# Variants of a minibinder against the RalGPS2 PH domain

The starting design was a helical minibinder of 79 residues, modelled with its second helix lying across strands of the PH domain of mouse RalGPS2, a Ras-specific guanine nucleotide-releasing factor. All structures and binding outcomes here were computed predictions, and none was measured in an experiment.

Target sequence: AVTIQGVLRRKTLLKEGKKPTVASWTKYWAALCGTQLFYYAAKSLKATERKHFKSTSNKNVSVVGWMVMMADDPEHPDLFLLTDSEKGNSYKFQAGSRMNAMLWFKHLSAACQ

Starting design: SDFMALSIEEQIAAVEAAFDKVEAAEAAGISGGEEIDRLEDVPLFFLTYAYNNFSKGELEEFFAQNPSLAARIDRFLDQ

In silico complex, binder last:
Amino acid sequence: AVTIQGVLRRKTLLKEGKKPTVASWTKYWAALCGTQLFYYAAKSLKATERKHFKSTSNKNVSVVGWMVMMADDPEHPDLFLLTDSEKGNSYKFQAGSRMNAMLWFKHLSAACQ
Amino acid sequence: SDFMALSIEEQIAAVEAAFDKVEAAEAAGISGGEEIDRLEDVPLFFLTYAYNNFSKGELEEFFAQNPSLAARIDRFLDQ
């Protein structure tokens, strides 16, 4: 069952411990199911599939053991960070509103345990 | 501003207004760019709200009761 879903913009801050050569914001429709985070292209929801995310996902990842943090940037209150310290991957997310970022933070915090 | 704090009626109105502006831009020959991207966030924020706050059955009933809005959303998602 989906715990939380919606549009997120993601920027890669670190990939395997290294800052990527090019880092840009990519818009996704994201869905958290249990401990699995799924990413879809933002407009991949079809009329017949609007209520279902079972179409082929572009990618998914387990977030068990990851860490989530609110970014505490007063100029951008909708940011949170998601870090996989084991692989050295770190991501910044824009949720579009502070309320939405706090909901993602809450649910990801539980899923990362 | 927090879209998620709006009432459902206010959210629908915001989605309709965003679609009107996108359609007007298309009629003027404008099909992309930062302004269009921001307008397209509005129906996506609505879907974010709807999927997180309504059951599958409630969503089906909502769209059945709002067929014009449903058709516009479908067209948007098919682009």
């Amino acid at each position: 069952a989906v715990t939380i879903q919606g549009v997120l913009r993601r920027k890669t801050l670190l990939k395997e411990g290294k800052k990527p050569t090019v880092a840009s914001w990519t818009k996704y429709w994201a869905a958290l199911c249990g401990t699995q985070l799924f990413y879809y292209a933002a407009k991949s929801l079809k009329a017949t599939e609007r209520k279902h995310f079972k179409s082929t996902s572009n990618k998914n990842v387990s977030v068990v053991g990851w860490m989530v943090m609110m970014a505490d940037d007063p100029e951008h209150p909708d940011l949170f960070l998601l870090t996989d310290s084991e692989k050295g991957n770190s991501y910044k997310f824009q949720a579009g509103s502070r309320m939405n970022a706090m909901l993602w933070f809450k649910h990801l915090s539980a899923a990362c345990q | 501003s927090d879209f998620m704090a709006l009432s459902i009626e206010e959210q629908i109105a915001a989605v309709e207004a965003a679609f009107d502006k996108v359609e007007a831009a298309e009629a003027a020959g404008i099909s992309g760019g930062e302004e269009i991207d921001r307008l397209e966030d509005v129906p996506l924020f609505f879907l974010t709200y709807a999927y997180n706050n309504f059951s599958k059955g409630e969503l089906e009933e909502f769209f059945a009761q709002n067929p014009s809005l449903a058709a516009r959303i479908d067209r948007f998602l098919d682009q």

On binder helix 2, D37 and D41 formed salt bridges with target R9 and K27, and E40 with target K43. Binder L44, F45, L47 and Y51 covered a patch around target V7 and W29, while T48 and N52 hydrogen-bonded to the target's backbone. From helix 4, binder D74, F76 and L77 met the target stretch between K43 and R50. Each variant was made from the working design, the best one up to that point, and compared with it.

1. T48W with E60D was predicted to be severely damaging. Binder T48 had rested against target G6 and hydrogen-bonded to the backbone of target V7, whereas binder E60 only grazed target K51. Tryptophan probably could not fit so close to the strand, although the variant had no reliable placement to confirm this.

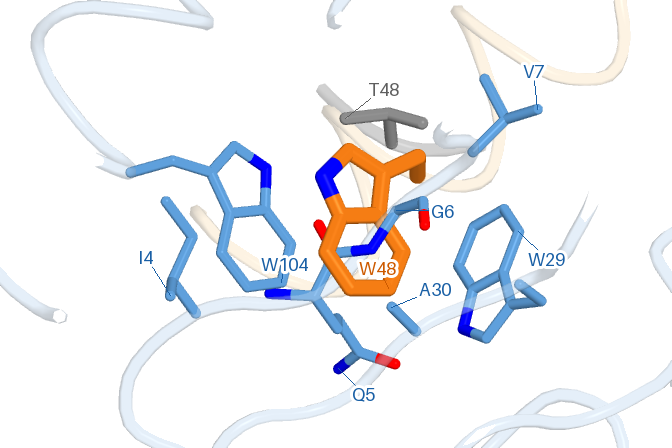
T48W is overlaid on the earlier pose near target G6, V7 and W29, with the old side chain gray, the new one orange and target residues blue. Each close-up shows one of several predicted models, with close polar atoms joined by dashes; the discussion ignores those that don't recur across predictions.

2. Pairing D37A with D78Q was predicted to be very damaging. Alanine could not replace the salt bridges from binder D37 to target R9 and K27. That loss seemed the likelier cause, since binder D78 had only brushed target K46, but both swaps removed negative charge facing a basic surface.

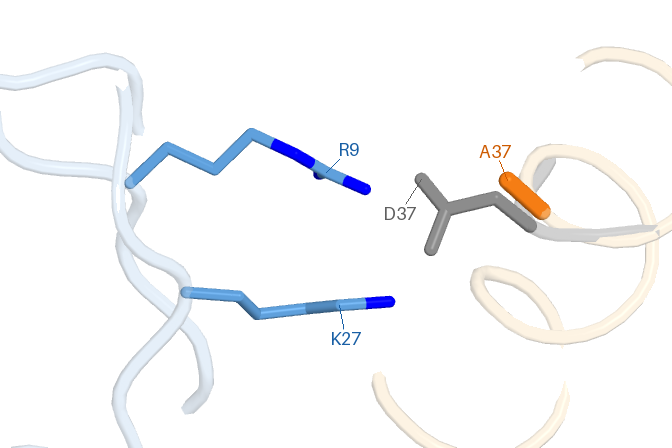
D37A is overlaid on the earlier pose beside target R9 and K27.

3. D2L with E40D was predicted to be damaging. Aspartate kept the charge of binder E40 but was a carbon shorter, perhaps too short to reach target K43. Binder D2, in a loop at the fringe of target S97 and M99, lost its charge at the same time.

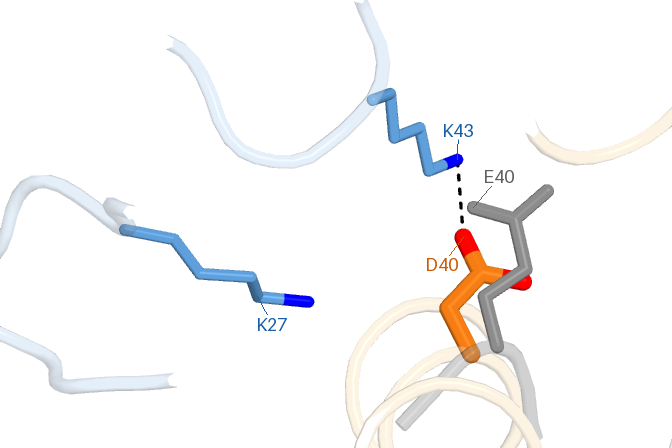
E40D is shown with target K27 and K43.

4. For D37L with Y51K, the prediction was severely damaging. Leucine removed an acid from target R9 and K27. Binder Y51 had lain against target Q5, W29 and R50 and hydrogen-bonded to the R50 backbone, so lysine replaced a broad ring with a positive charge in already basic surroundings.

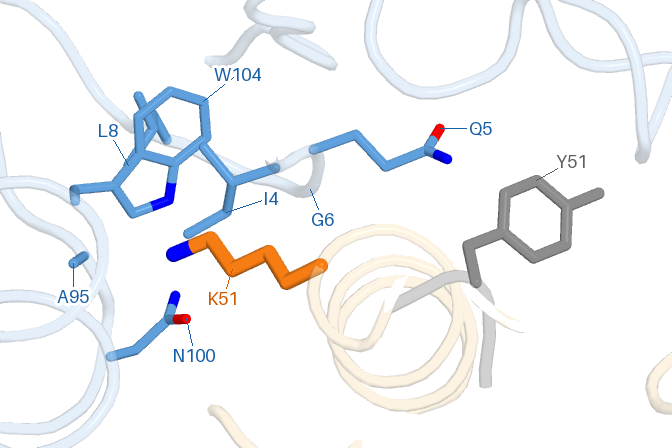
Y51K is overlaid on the earlier pose, with target I4, Q5, G6 and W104 among the residues drawn.

5. L44I with Y51F was predicted to be highly damaging, conservative as both swaps were. Phenylalanine lacked the hydroxyl available for hydrogen bonding at target R50. Isoleucine branched nearer the backbone than binder L44 and may have fitted poorly among target V7, K27 and W29.

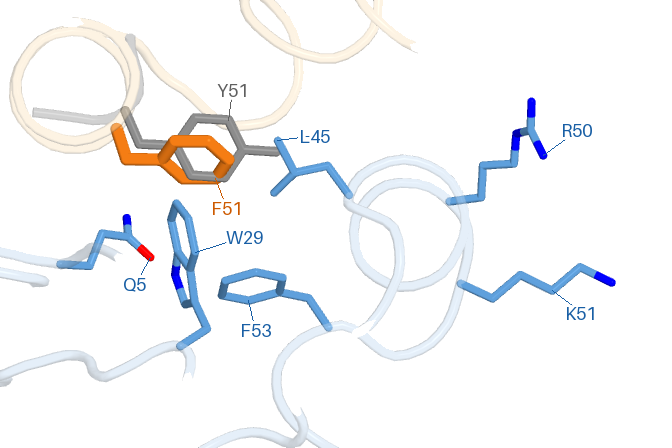
Y51F is shown with target Q5, W29, L45 and R50.

6. The swaps L44W and D74I were predicted to be very damaging. Tryptophan probably overfilled the space beside target V7 and W29. On binder helix 4, D74 had touched target A47 and paired with target R50, a salt bridge that isoleucine could not make.

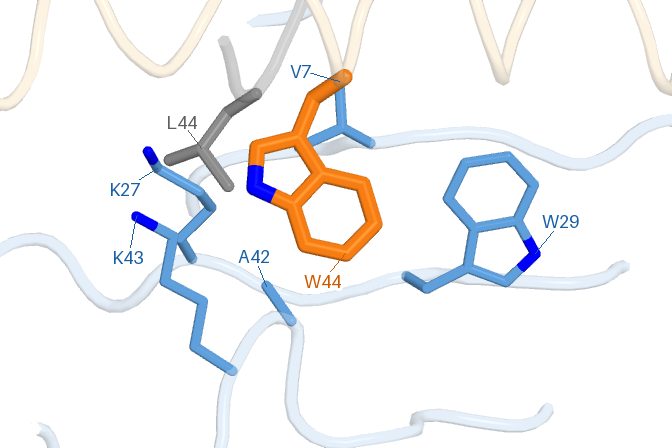
L44W is shown among target V7, K27, W29, A42 and K43.

7. Y51I with D74W was predicted to be severely damaging. The binder gave up both its aromatic contact with target W29 and its acid at target R50. Hydrophobic replacements apparently could not make up for the shape and polar groups removed.

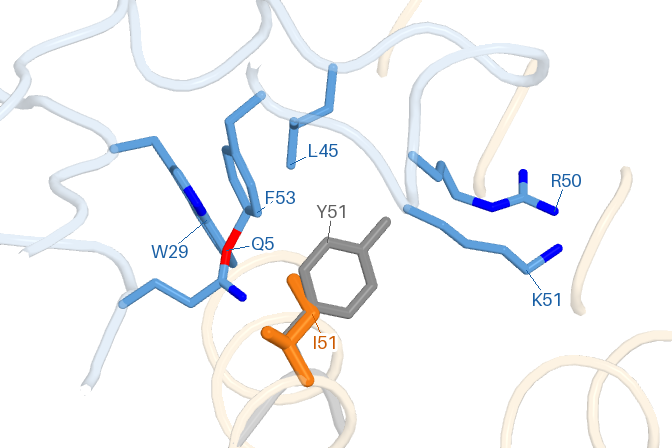
Y51I is overlaid on the earlier pose near target Q5, W29 and R50.

8. Combining D2Q and T48V was predicted to be highly damaging. Valine matched threonine closely in size but had no hydroxyl to offer the backbone of target V7. This suggested that the hydrogen bond mattered, though the charge lost at binder position 2 may have contributed.

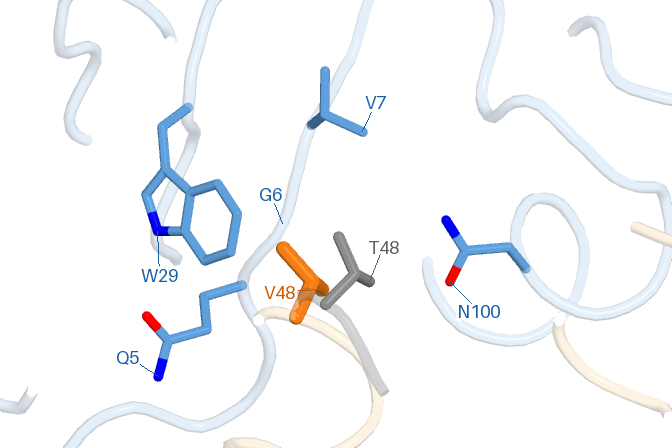
T48V is overlaid on the earlier pose beside target Q5, G6 and V7.

9. E40K with D74R was predicted to be damaging. Both swaps reversed a binder charge, setting bases where acids had paired with target K43 and R50. Repulsion was plausible, but the contacts did not explain why this cost less than several milder-looking changes.

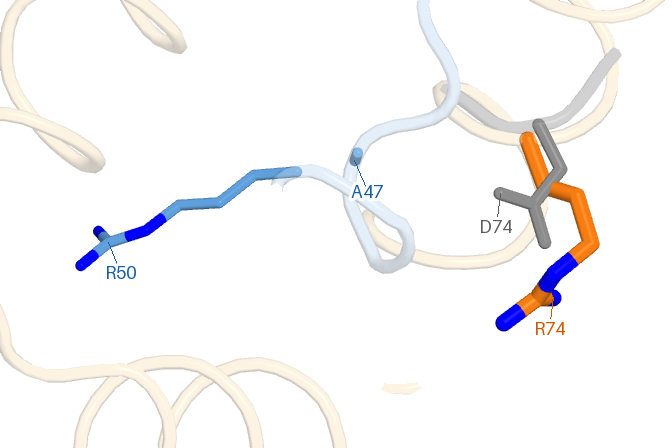
D74R is shown with target A47 and R50.

10. The variant carrying D2I and D41Q was predicted to be very damaging. Binder D41 had bridged target R9 and K27, and glutamine, though able to hydrogen-bond, offered them no countercharge. Isoleucine also removed the acid from the binder's loop, so the cost could not be apportioned.

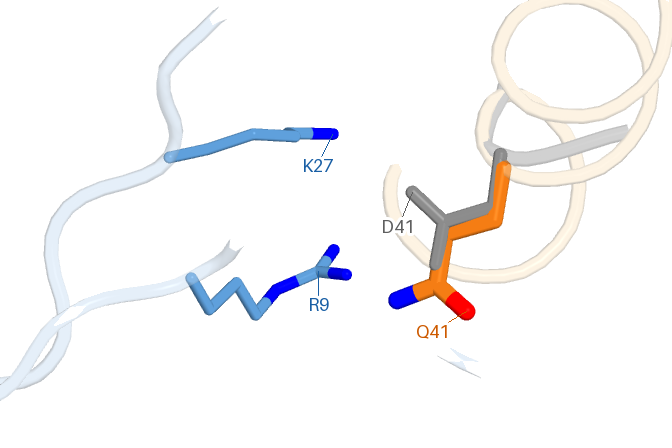
D41Q is overlaid on the earlier pose beside target R9 and K27.

11. D37Y with F76Y was predicted to be severely damaging. A bulky neutral ring replaced the acid serving target R9 and K27. This probably outweighed the hydroxyl added to binder F76, which had leaned on target K43.

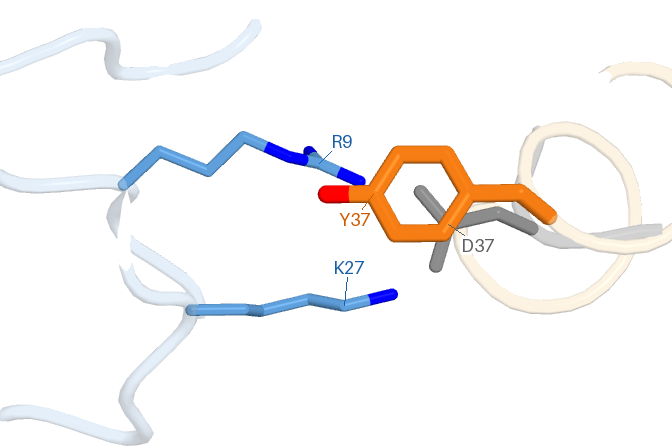
D37Y is overlaid on the earlier pose near target R9 and K27.

12. Together, L44S and D74W were predicted to be highly damaging. Serine was probably too small and polar to cover target V7 and W29 as leucine had, and tryptophan again removed the binder's salt bridge to target R50.

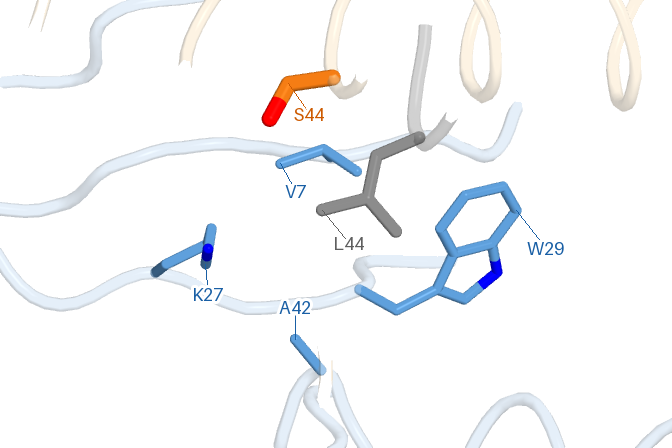
L44S is shown with target V7, K27, W29 and A42.

13. D2R with L59W was predicted to be damaging. Binder L59, on helix 3, had made no lasting contact with the target, and binder D2 only skimmed target S97 and M99. With no dependable pose for the variant, the contacts left the result unexplained.

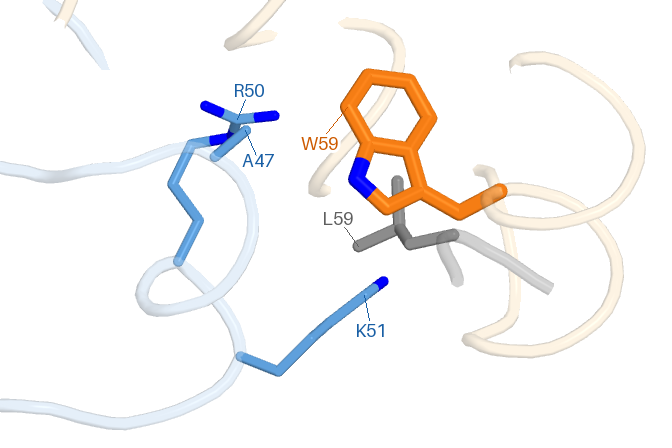
L59W is shown near target A47, R50 and K51.

14. For D2E with T48I, the prediction was very damaging. Glutamate preserved the charge of the binder's loop, which pointed toward position 48. Like tryptophan and valine, isoleucine lacked the threonine hydroxyl that suited the backbone of target V7. The starting design remained the working design.

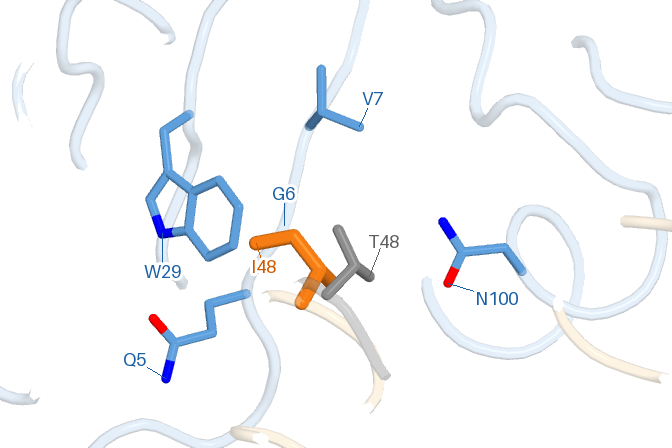
T48I is overlaid on the earlier pose near target G6, V7 and W29.

15. L59R with S68D was predicted to be strongly advantageous. Where leucine had found no regular partner, binder R59 formed a salt bridge with target E49. Binder position 68 stayed out of steady contact. Elsewhere, binder D2 settled against target S97 and hydrogen-bonded to the backbone of target R98 and M99. The new bridge was the most direct explanation, though neither swap was tested alone, and both entered the working design.

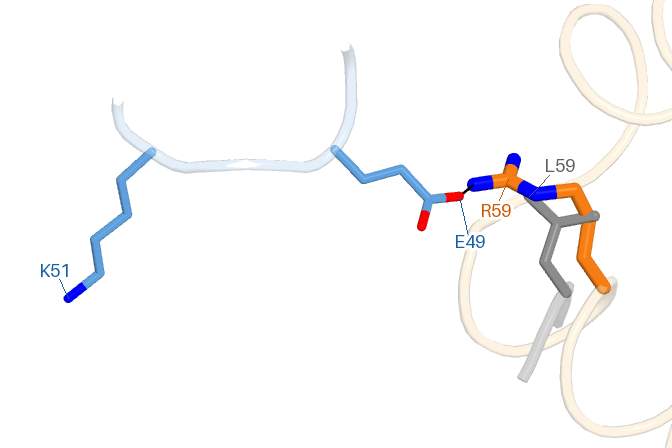
L59R is shown with target E49 and K51.

16. E40D with R59L was predicted to be severely damaging. Restoring leucine removed the bridge to target E49, while the acid facing target K43 was shortened. This fitted a role for binder R59 without proving it, because E40D had also appeared in an earlier damaging pair. Neither swap was kept.

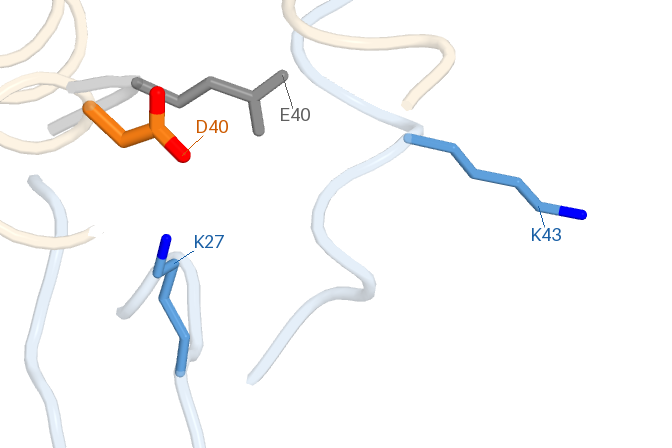
E40D is shown beside target K27 and K43.

17. F45L with L47M was predicted to be advantageous. Binder L45 kept the phenylalanine's contacts with target V7 and G96, and binder M47 kept the leucine's with target W29 and L45. A smaller side chain and a more flexible one may have fitted better, but the contacts did not explain the gain. Indeed, binder L44 lost touch with target W29, binder Q79 lost a hydrogen bond to target K43, and binder R38 came near the like-charged target R9. Both swaps were carried forward.

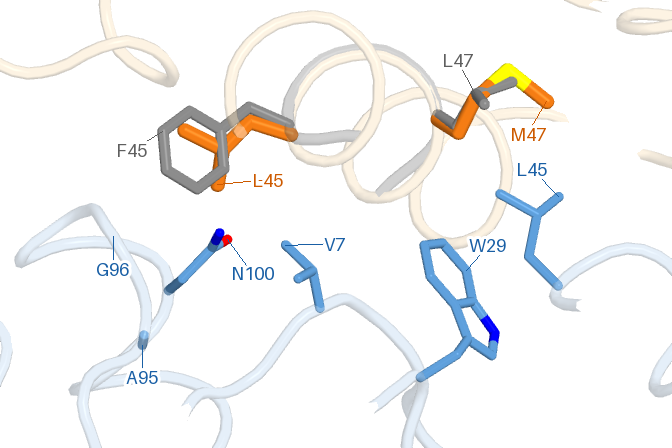
F45L and L47M are shown with target V7, W29, L45 and G96.

18. The pair D41E and L45N was predicted to be highly damaging. The longer acid may have spoiled the geometry of the bridges to target R9 and K27, while asparagine put a polar amide where binder L45 had covered target V7 and G96. The working design was unchanged.

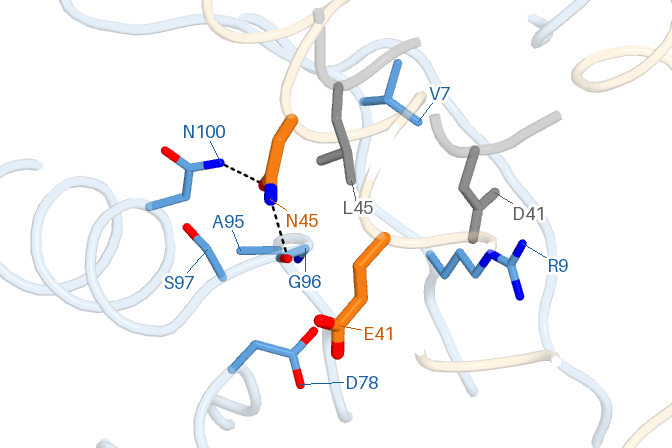
L45N and D41E are shown with target V7, R9 and G96.

19. E40F with N52G was predicted to be very damaging. Phenylalanine could not pair with target K43, and glycine removed the side chain that had hydrogen-bonded to the backbone of target Q5. Glycine may also have loosened binder helix 2. Neither swap was retained.

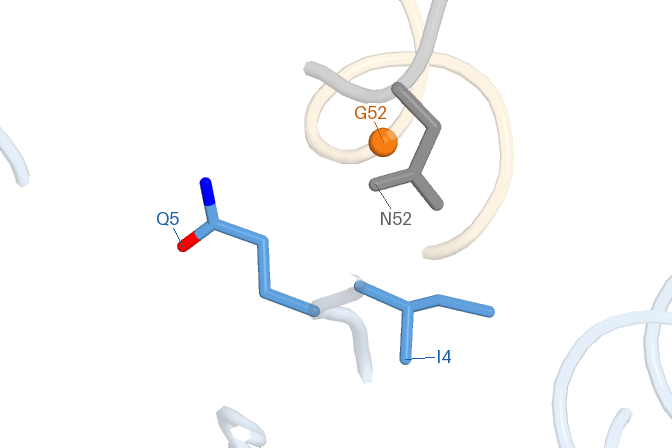
N52G is shown beside target I4 and Q5.

The best design overall was variant 17, which carried F45L, L47M, L59R and S68D. Together these were predicted to be strongly advantageous over the start, with a confidently modelled interface.

Final design: SDFMALSIEEQIAAVEAAFDKVEAAEAAGISGGEEIDRLEDVPLLFMTYAYNNFSKGEREEFFAQNPDLAARIDRFLDQ

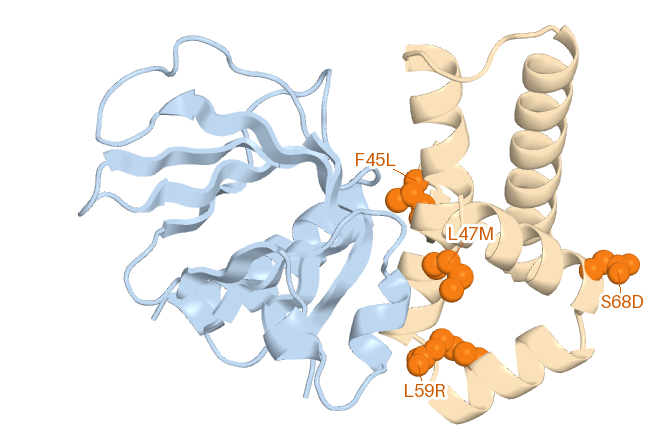
The whole final complex is shown with the target pale blue, the binder pale orange and the side chains that differ from the start as orange spheres.

The predictions favored a binder whose second helix met the target's basic residues with acids: D37 and D41 for target R9 and K27, and E40 for target K43. Beside these, they favored medium-sized hydrophobic side chains, binder L44, L45 and M47, over the patch around target V7 and W29. Binder T48 and N52 supplied compact polar groups for the target's strand backbone, and binder Y51 laid its ring on target W29 while hydrogen-bonding, in the final model, to target E49. Around this core, the favored design paired binder R59 with target E49, binder D74 with target K46 in place of R50, and binder D2 with the backbone of target R98 and M99. Binder F76 and L77 added hydrophobic cover around target K43.

Because swaps always came in pairs, each single-position preference remained an inference. Within that limit, the predictions argued against neutralizing, reversing or resizing the interface acids, removing the hydroxyl of binder T48 or Y51, reshaping binder L44, stripping the side chain from binder N52, and placing polar residues on the hydrophobic patch.